Side-chain requirements for an antibody Fv against ribosomal protein uL23c

A surface that mixes hydrocarbon with hydroxyls, charges and loop backbone poses a double problem: a binder must shield the nonpolar groups from water while finding partners for any polar groups it buries. The site considered here, on large ribosomal subunit protein uL23c from Emiliania huxleyi, spreads such a mixture over helices, a strand and loops near both termini.

Target sequence: MCTSSKSLLDLIKYPILTEKTSRLIEQNQYSFAVDRKADKISIKSAVEALFDVQVVAVNTANQPLKKRRVGKFIGKKSRVKRAVVTLAPENSITFFENA

Starting Fv: VH: QVQLQQSGPRLVRPSQTLSLTCAISGDSIGESYYFWSWIRQSPSRGLEWLGRTLYRYQGTNYYAVSVKSRITVNPDTSRNQFTLQLNSVTPEDTALYYCARMLFTYDNHLYLDYWGQGTLVTVSS VL: QSALTQPASVSGSPGQSITISCTGTSSDDLGKGYVSWYQQHPDKAPKVLLYDDSERPSGVSSRFSGSKSGNTASLTISGLQAEDQADYHCSSSPDHKTLVFGGGTKLTVL

Backbone model:
């Protein structure tokens, strides 16, 4: 039984929302923290399923590991990959609708 | 282990709204990476997928074309449940309704791994 | 009407192997996607047997196997047992957003 019951959607960890990435949205480019082992094809499929959009390009880069403090414990944030996803011109993503 | 428990009325009059609820245990709809779906079954149409929701990225709801003008599927994180609302029902909406968890695999396949017990809904006067 | 074609019924004797077919259409070409299979006993909800054509979830007997050739998927049940008597449904997702089901196959164990 060599199967994965994990959802492909868990590859997309969270949107990266900074002043720099917010400017990319004007170019129809959206930035996400993704699972380190995710490949571009899987990222495209996950984003298309999550947001019902057409993805025309995916660019990825690994992020350096950073030490984090969580309460009384020093935890380390899992190393994540950054993905910049370019959508077809007629598509967009709204992160805060119905929040 | 994930379990889905359905509730809702079993008799609905024509032109009214059918409303069903699916309570989730063993998973959290607010933290989940799964779609949550409704399916119905009738002798004339067999199994028919109706629609899905995902709380984590609201706005990703998707509905079958045959019902999309009348259907709403909503998550409720405070009660760890999701609902079906089907408006303007007719006798052709009489069916056994199921909720289910929908998984999107790494091979781009959608399937339903956990199902509720089913609720027979009759639409008649 | 369902988009996927299954035989209405099949039968077999205990211990035998049987195969249930599921054939797609031009708009739902099973060779371009993946098939899942569900078992449904009378008055019960369906239960997934296979996904991604041939993958068994945890807890599903290895007597259930799947294959696909061209536009036809097959569920094979080996070592047929009385409790295998049920309805069997195939399903596909031609657009990766929706699910389509076959009409179902009633398996009778003689």
């Amino acid at each position: 039984m060599c199967t994965s019951s994990k959802s492909l959607l868990d590859l997309i960890k969270y949107p990266i929302l900074t002043e720099k990435t917010s400017r990319l949205i004007e170019q129809n480019q959206y930035s996400f923290a993704v699972d380190r082992k995710a490949d571009k094809i899987s990222i495209k499929s996950a984003v298309e399923a999550l947001f019902d959009v057409q993805v025309v390009a995916v660019n990825t880069a690994n992020q350096p590991l950073k030490k984090r403090r969580v309460g009384k414990f020093i935890g380390k944030k899992s190393r994540v990959k950054r993905a910049v996803v370019t959508l077809a011109p007629e598509n967009s993503i709204t992160f805060f609708e119905n929040a | 282990q994930v379990q889905l428990q359905q509730s809702g009325p079993r008799l609905v009059r024509p032109s009214q709204t059918l409303s069903l609820t699916c309570a989730i245990s063993g998973d959290s709809i607010g933290e989940s990476y799964y779609f949550w779906s409704w399916i119905r079954q009738s002798p004339s149409r067999g199994l028919e997928w109706l629609g899905r929701t995902l709380y984590r990225y609201q706005g990703t709801n998707y509905y079958a074309v045959s019902v999309k003008s009348r259907i709403t599927v909503n998550p409720d994180t405070s009660r760890n449940q999701f609902t079906l609302q089907l408006n303007s029902v007719t006798p052709e909406d009489t069916a056994l309704y199921y909720c289910a968890r929908m998984l999107f695999t790494y091979d781009n396949h959608l399937y339903l791994d956990y199902w509720g017990q089913g609720t027979l809904v009759t639409v008649s006067s | 009407q369902s988009a996927l074609t299954q035989p209405a019924s099949v039968s077999g004797s205990p211990g035998q192997s049987i195969t249930i077919s599921c054939t797609g259409t031009s708009s739902d070409d099973l060779g371009k996607g993946y098939v899942s299979w569900y078992q449904q006993h009378p008055d019960k909800a369906p239960k997934v047997l296979l996904y991604d054509d041939s993958e068994r979830p945890s807890g599903v007997s290895s007597r259930f196997s799947g294959s696909k050739s061209g536009n036809t998927a097959s569920l094979t049940i080996s070592g047929l047992q009385a409790e295998d008597q049920a309805d069997y449904h195939c399903s596909s997702s031609p657009d990766h957003k929706t699910l389509v089901f076959g009409g179902g196959t009633k398996l009778t164990v003689l």

Residues are numbered sequentially along each chain, without an antibody numbering scheme. All structures and effects on binding are model predictions, untested by experiment. Each mutant is made from, and compared with, the best design so far, called the reference.

(1) Heavy-chain Tyr57Phe removes a hydroxyl in CDR-H2, whose initial contacts are unknown because the starting Fv cannot be placed reliably. The mutation strengthens the predicted association and enters the reference. Phe57 lies against target Ile12, Pro15, Leu50 and Phe51, a nonpolar patch where burying a hydroxyl is probably costly.

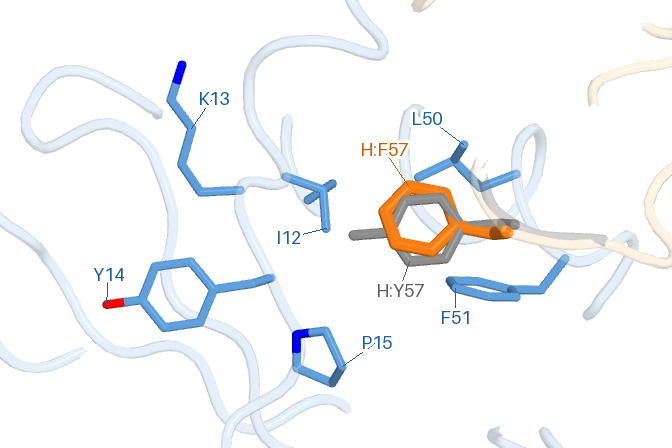
Heavy-chain Tyr57Phe, with the old side chain in gray, the new in orange, and target residues including Ile12, Pro15, Leu50 and Phe51 in blue. These views use one predicted model apiece and draw its polar contacts as dashes; the discussion ignores those that don't recur across predictions.

(2) Heavy-chain Phe35Thr replaces a CDR-H1 ring that rests on target Leu9 and Ala49. Predicted binding suffers greatly, and Phe35 is kept. The mutant has no dependable binding geometry; a short, partly polar side chain presumably cannot cover these two aliphatic residues.

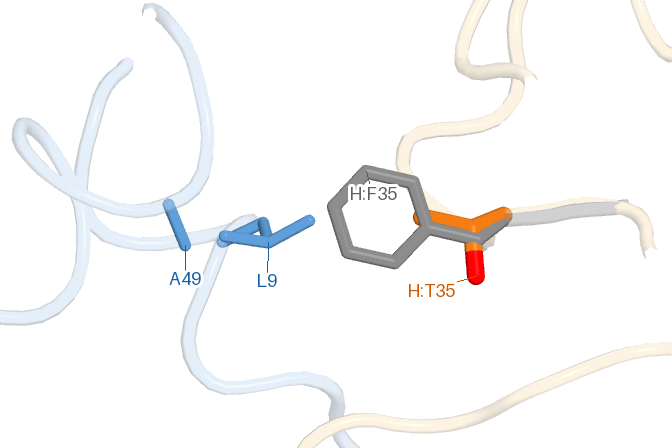
Heavy-chain Phe35Thr laid onto the reference pose, with target Leu9 and Ala49.

(3) Heavy-chain Phe57Asp puts a carboxylate in place of the ring contacting target Ile12, Pro15, Leu50 and Phe51. Computed binding drops sharply, so Phe57 stays. No reliable complex emerges. Aspartate is expensive to dehydrate, and together with the tyrosine result this suggests that the patch prefers plain hydrocarbon.

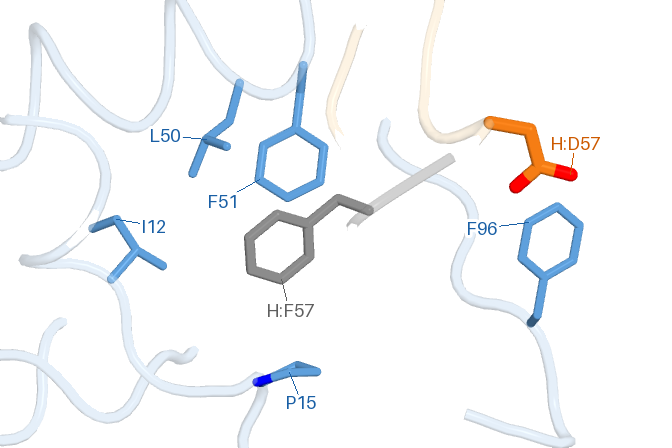
Heavy-chain Phe57Asp laid onto the reference pose, with target Ile12, Pro15, Leu50 and Phe51.

(4) Heavy-chain Phe35Leu exchanges the ring on target Leu9 and Ala49 for a branched aliphatic group. Expected affinity is far lower than that of the reference, which stands. The Fv again lacks a well-defined placement, implying that hydrophobicity is insufficient here and that the ring's reach or flatness matters.

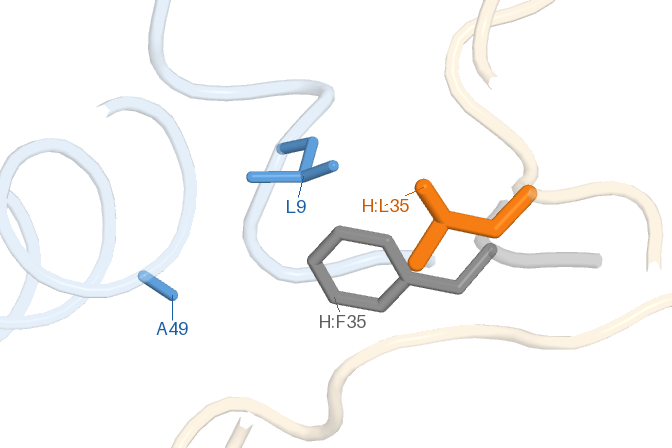
Heavy-chain Phe35Leu beside target Leu9 and Ala49.

(5) Heavy-chain Tyr34His alters the CDR-H1 residue lying against target Ser7. It weakens the modelled association and is not retained. The new contacts cannot be assigned with confidence, but the smaller, more polar imidazole may cover the target's N-terminal loop less well.

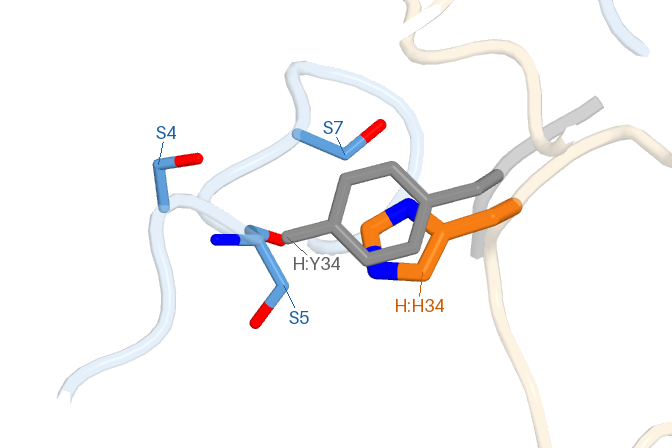
Heavy-chain Tyr34His with target Ser4, Ser5 and Ser7.

(6) Heavy-chain Tyr34Arg replaces the same ring on target Ser7 with a flexible cation. Predicted binding suffers severely, and Tyr34 remains. No trustworthy pose results. As with histidine, a plausible reading is that this serine-rich stretch favors a broad, neutral ring.

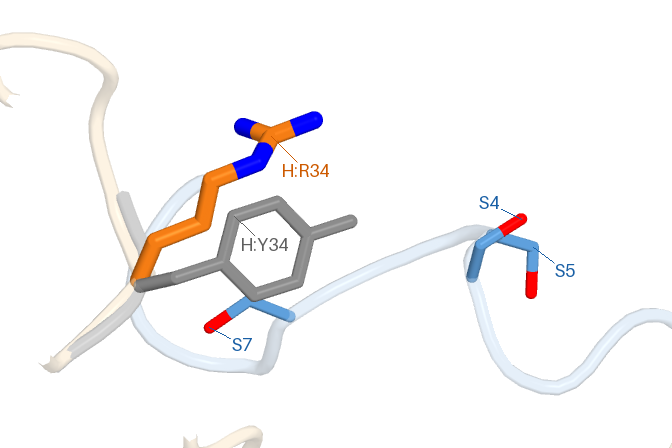
Heavy-chain Tyr34Arg laid onto the reference pose, with target Ser4, Ser5 and Ser7.

(7) Heavy-chain Phe104Leu/light-chain Lys97Arg changes both CDR3 loops. Phe104 contacts target Leu8, Leu9 and Ala49 and shares a backbone hydrogen bond with Leu8, while Lys97 forms a salt bridge with target Asp52. Computed binding rises greatly, and both mutations are carried forward. Leu104 keeps these interactions except that with Ala49; Arg97 preserves the bridge and adds a hydrogen bond to the backbone of target Glu48. Heavy-chain Tyr106 also gains target Ser7, while heavy-chain Asn108 loses its hydrogen bond to target Ser45. Guanidinium's ability to engage two partners may help, but neither mutation can be credited alone.

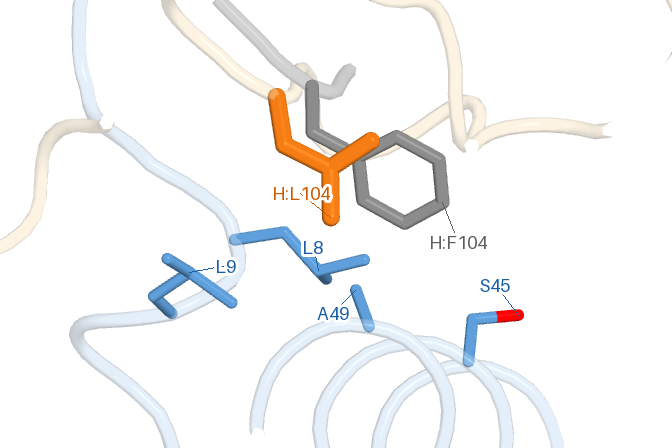
Heavy-chain Phe104Leu with target Leu8, Leu9, Ser45 and Ala49.

(8) Heavy-chain Leu103Phe enlarges a CDR-H3 residue touching target Ser5 and Ser7. Expected affinity is similar, and the reference is unchanged. Phe103 retains only Ser7. Elsewhere, gains such as a hydrogen bond from heavy-chain Thr60 to the target Leu50 backbone may offset losses such as heavy-chain Tyr33 on target Leu9.

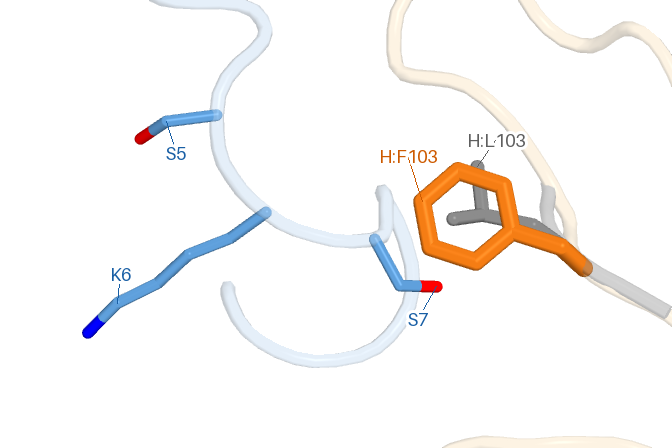
Heavy-chain Leu103Phe beside target Ser5, Lys6 and Ser7.

(9) Heavy-chain Thr105Ile/light-chain Tyr51His alters two marginal contacts: Thr105 in CDR-H3 grazes target Leu8, and framework Tyr51 grazes target Ser5. The pair greatly weakens the predicted association and is set aside. Ile105 only brushes target Ser5, Lys6 and Leu8, and His51 makes no persistent contact. Despite new hydrogen bonds elsewhere, heavy-chain Leu103 and Tyr106 lose target Ser7, and Tyr106 also loses target Lys6. CDR-H3 may be unseated, by either mutation or both.

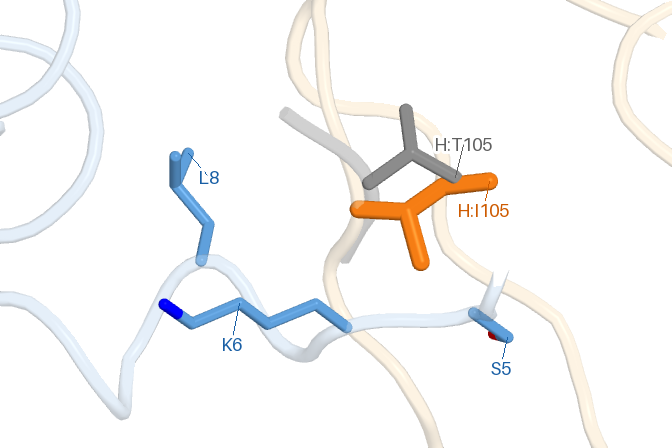
Heavy-chain Thr105Ile with target Ser5, Lys6 and Leu8.

(10) Heavy-chain Tyr33Leu changes a CDR-H1 residue that lies on target Leu9 and Asp10 and hydrogen-bonds through its backbone to target Ser7. Modelled binding suffers, so Tyr33 is kept. Leucine makes the same contacts, which therefore do not explain the loss.

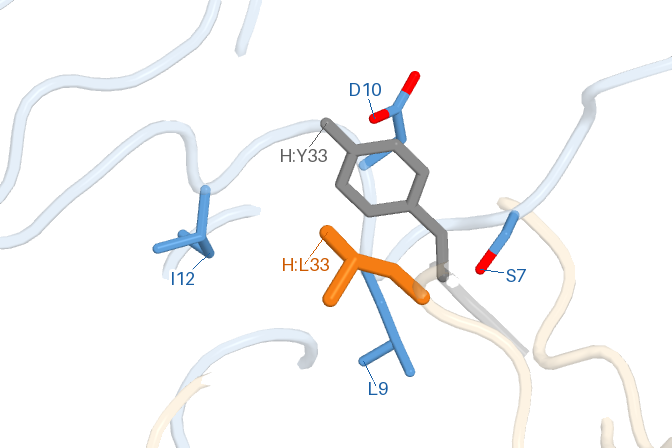
Heavy-chain Tyr33Leu with target Ser7, Leu9, Asp10 and Ile12.

(11) Heavy-chain Phe35Ser leaves a hydroxymethyl group where the ring meets target Leu9 and Ala49. Predicted binding falls steeply, and the reference stands. The mutant cannot be positioned reliably, consistent with serine, like threonine and leucine, failing to fill the ring's space.

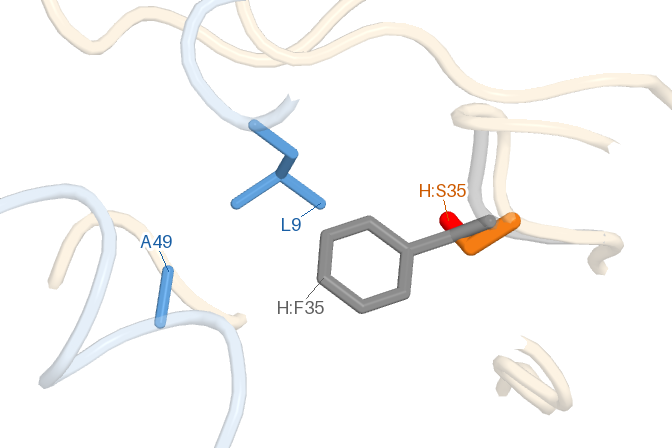
Heavy-chain Phe35Ser beside target Leu9 and Ala49.

(12) Heavy-chain Tyr106Ile/light-chain Arg97Tyr replaces both a CDR-H3 ring spanning target Lys6, Ser7, Leu8 and Leu11 and the arginine bonded to target Glu48 and Asp52. Expected affinity is much lower, and neither mutation is kept. No credible pose remains. Losing the broad ring contact, the charge pair or both could be responsible.

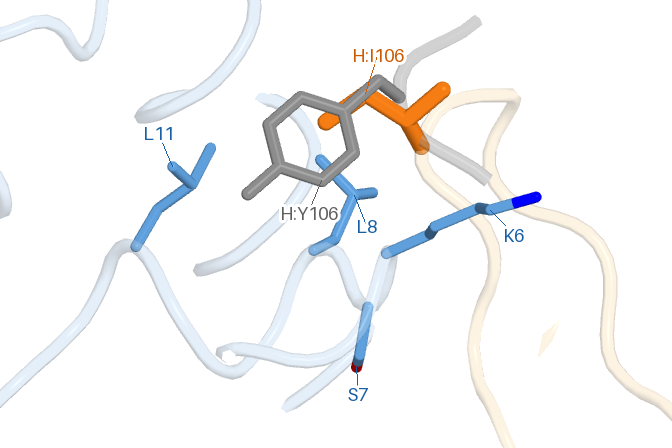
Heavy-chain Tyr106Ile with target Lys6, Ser7, Leu8 and Leu11.

(13) Heavy-chain Leu103Val shortens the side chain on target Ser5 and Ser7. It strengthens the computed association, and the mutant becomes the reference. Val103 touches only Ser5, which heavy-chain Tyr34 now also reaches. Heavy-chain Gln58 trades target Phe96 for Phe51, and heavy-chain Thr60 hydrogen-bonds to the target Leu50 backbone. Since phenylalanine is tolerated, simple crowding seems unlikely; valine may instead let neighboring loops settle more favorably.

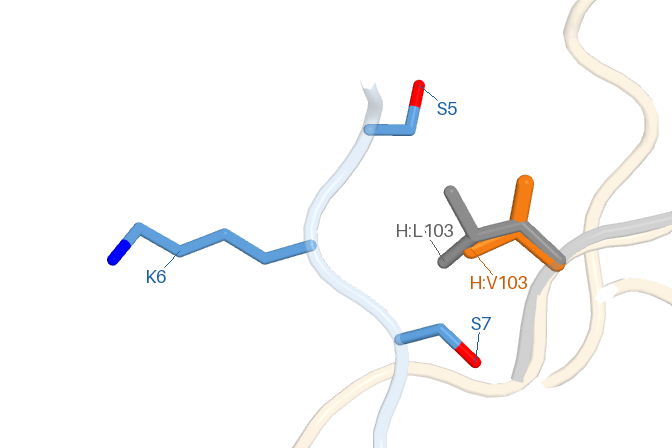
Heavy-chain Leu103Val with target Ser5, Lys6 and Ser7.

(14) Heavy-chain Gln58Ile removes a CDR-H2 amide that rests on target Phe51 and hydrogen-bonds to the backbone of target Thr94. Predicted binding is essentially unaffected, and Gln58 stays. Ile58 contacts target Glu97 instead. Contacts shift elsewhere too, with heavy-chain Thr60 replacing Leu54 against target Leu50, so gains and losses may roughly cancel.

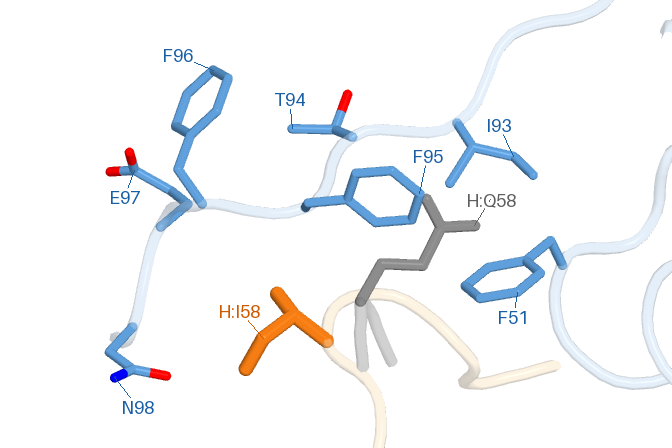
Heavy-chain Gln58Ile with target Phe51 and the stretch from Ile93 to Asn98.

(15) Heavy-chain Arg52Tyr substitutes a neutral ring for a CDR-H2 cation that only skims target Ala49. Modelled binding goes up, and the mutation joins the reference. Tyr52 touches Ala49 just as lightly, so the benefit is probably indirect, through rearrangement of CDR-H2. Heavy-chain Leu54, Arg56 and Phe57 gain target Leu9, Leu50 and Phe95, respectively, although Phe57 leaves target Ile12 and Leu50, and heavy-chain Leu104 leaves target Leu9.

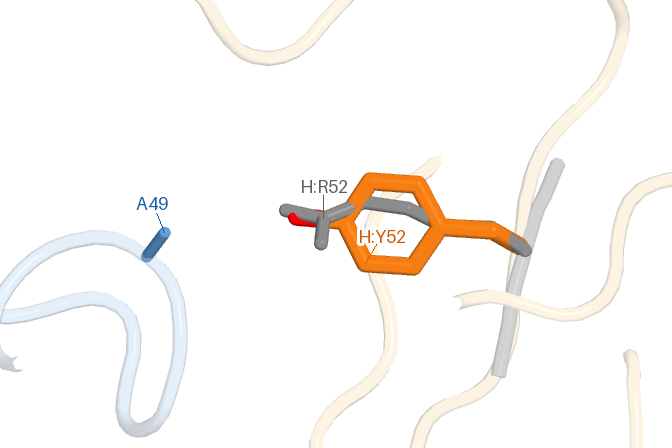
Heavy-chain Arg52Tyr beside target Ala49.

(16) Light-chain Arg97Asn shortens and neutralizes the residue that pairs with target Asp52 and hydrogen-bonds to the target Glu48 backbone. Expected affinity is far lower, and Arg97 is retained. Asn97 scarcely reaches Asp52 and makes neither bond, and several CDR-H2 contacts also lapse. The position appears to need a long, positively charged side chain.

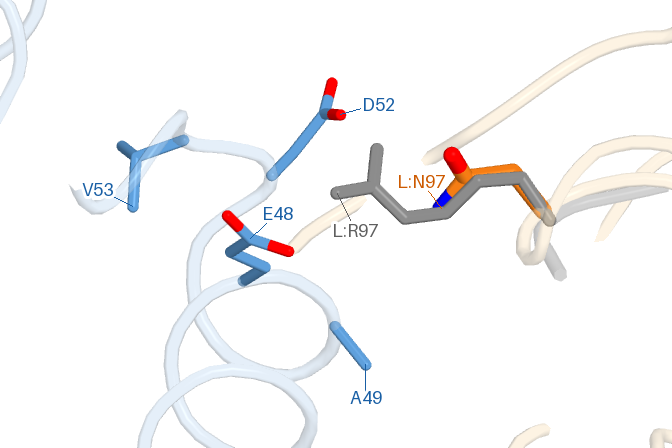
Light-chain Arg97Asn with target Glu48, Ala49, Asp52 and Val53.

The best design of the series carries heavy-chain Arg52Tyr/Tyr57Phe/Leu103Val/Phe104Leu and light-chain Lys97Arg. Its interface is modelled with confidence, and it is predicted to bind far better than the starting Fv.

Final Fv: VH: QVQLQQSGPRLVRPSQTLSLTCAISGDSIGESYYFWSWIRQSPSRGLEWLGYTLYRFQGTNYYAVSVKSRITVNPDTSRNQFTLQLNSVTPEDTALYYCARMVLTYDNHLYLDYWGQGTLVTVSS VL: QSALTQPASVSGSPGQSITISCTGTSSDDLGKGYVSWYQQHPDKAPKVLLYDDSERPSGVSSRFSGSKSGNTASLTISGLQAEDQADYHCSSSPDHRTLVFGGGTKLTVL

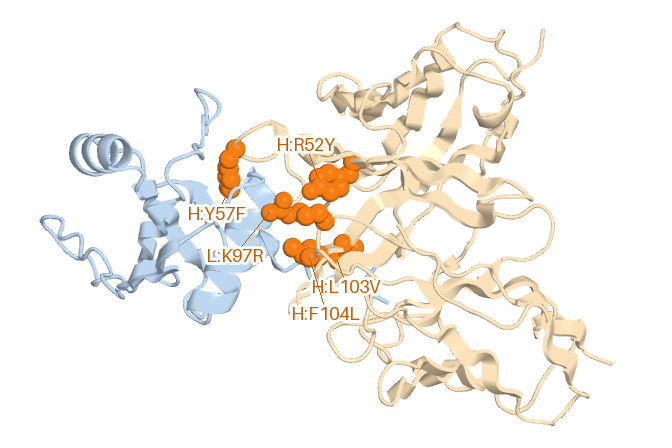
The final complex, with the target in pale blue, the Fv in pale orange and side chains that differ from the start as orange spheres.

Against this target, the predictions favor two nonpolar rings and a charge pair. Heavy-chain Phe35 covers target Leu9 and Ala49, and heavy-chain Phe57 lies among target Tyr14, Pro15, Phe51 and Phe95, with a backbone hydrogen bond to target Phe96. Light-chain Arg97 supplies the charge and reach to engage target Asp52 and the Glu48 backbone together.

Along the target's N-terminal segment, the predictions prefer tyrosine at heavy-chain positions 33 and 34 and valine at 103. Heavy-chain Leu104 and Tyr106 both contact target Leu8, though their individual contributions are unresolved. Tyrosine is preferred to arginine at heavy-chain position 52, while position 58 accepts glutamine or isoleucine. The changes to avoid, on the computed evidence, are smaller nonaromatic residues at heavy-chain position 35, a hydroxyl or negative charge at 57, a cation at 34, and a short neutral residue at light-chain position 97.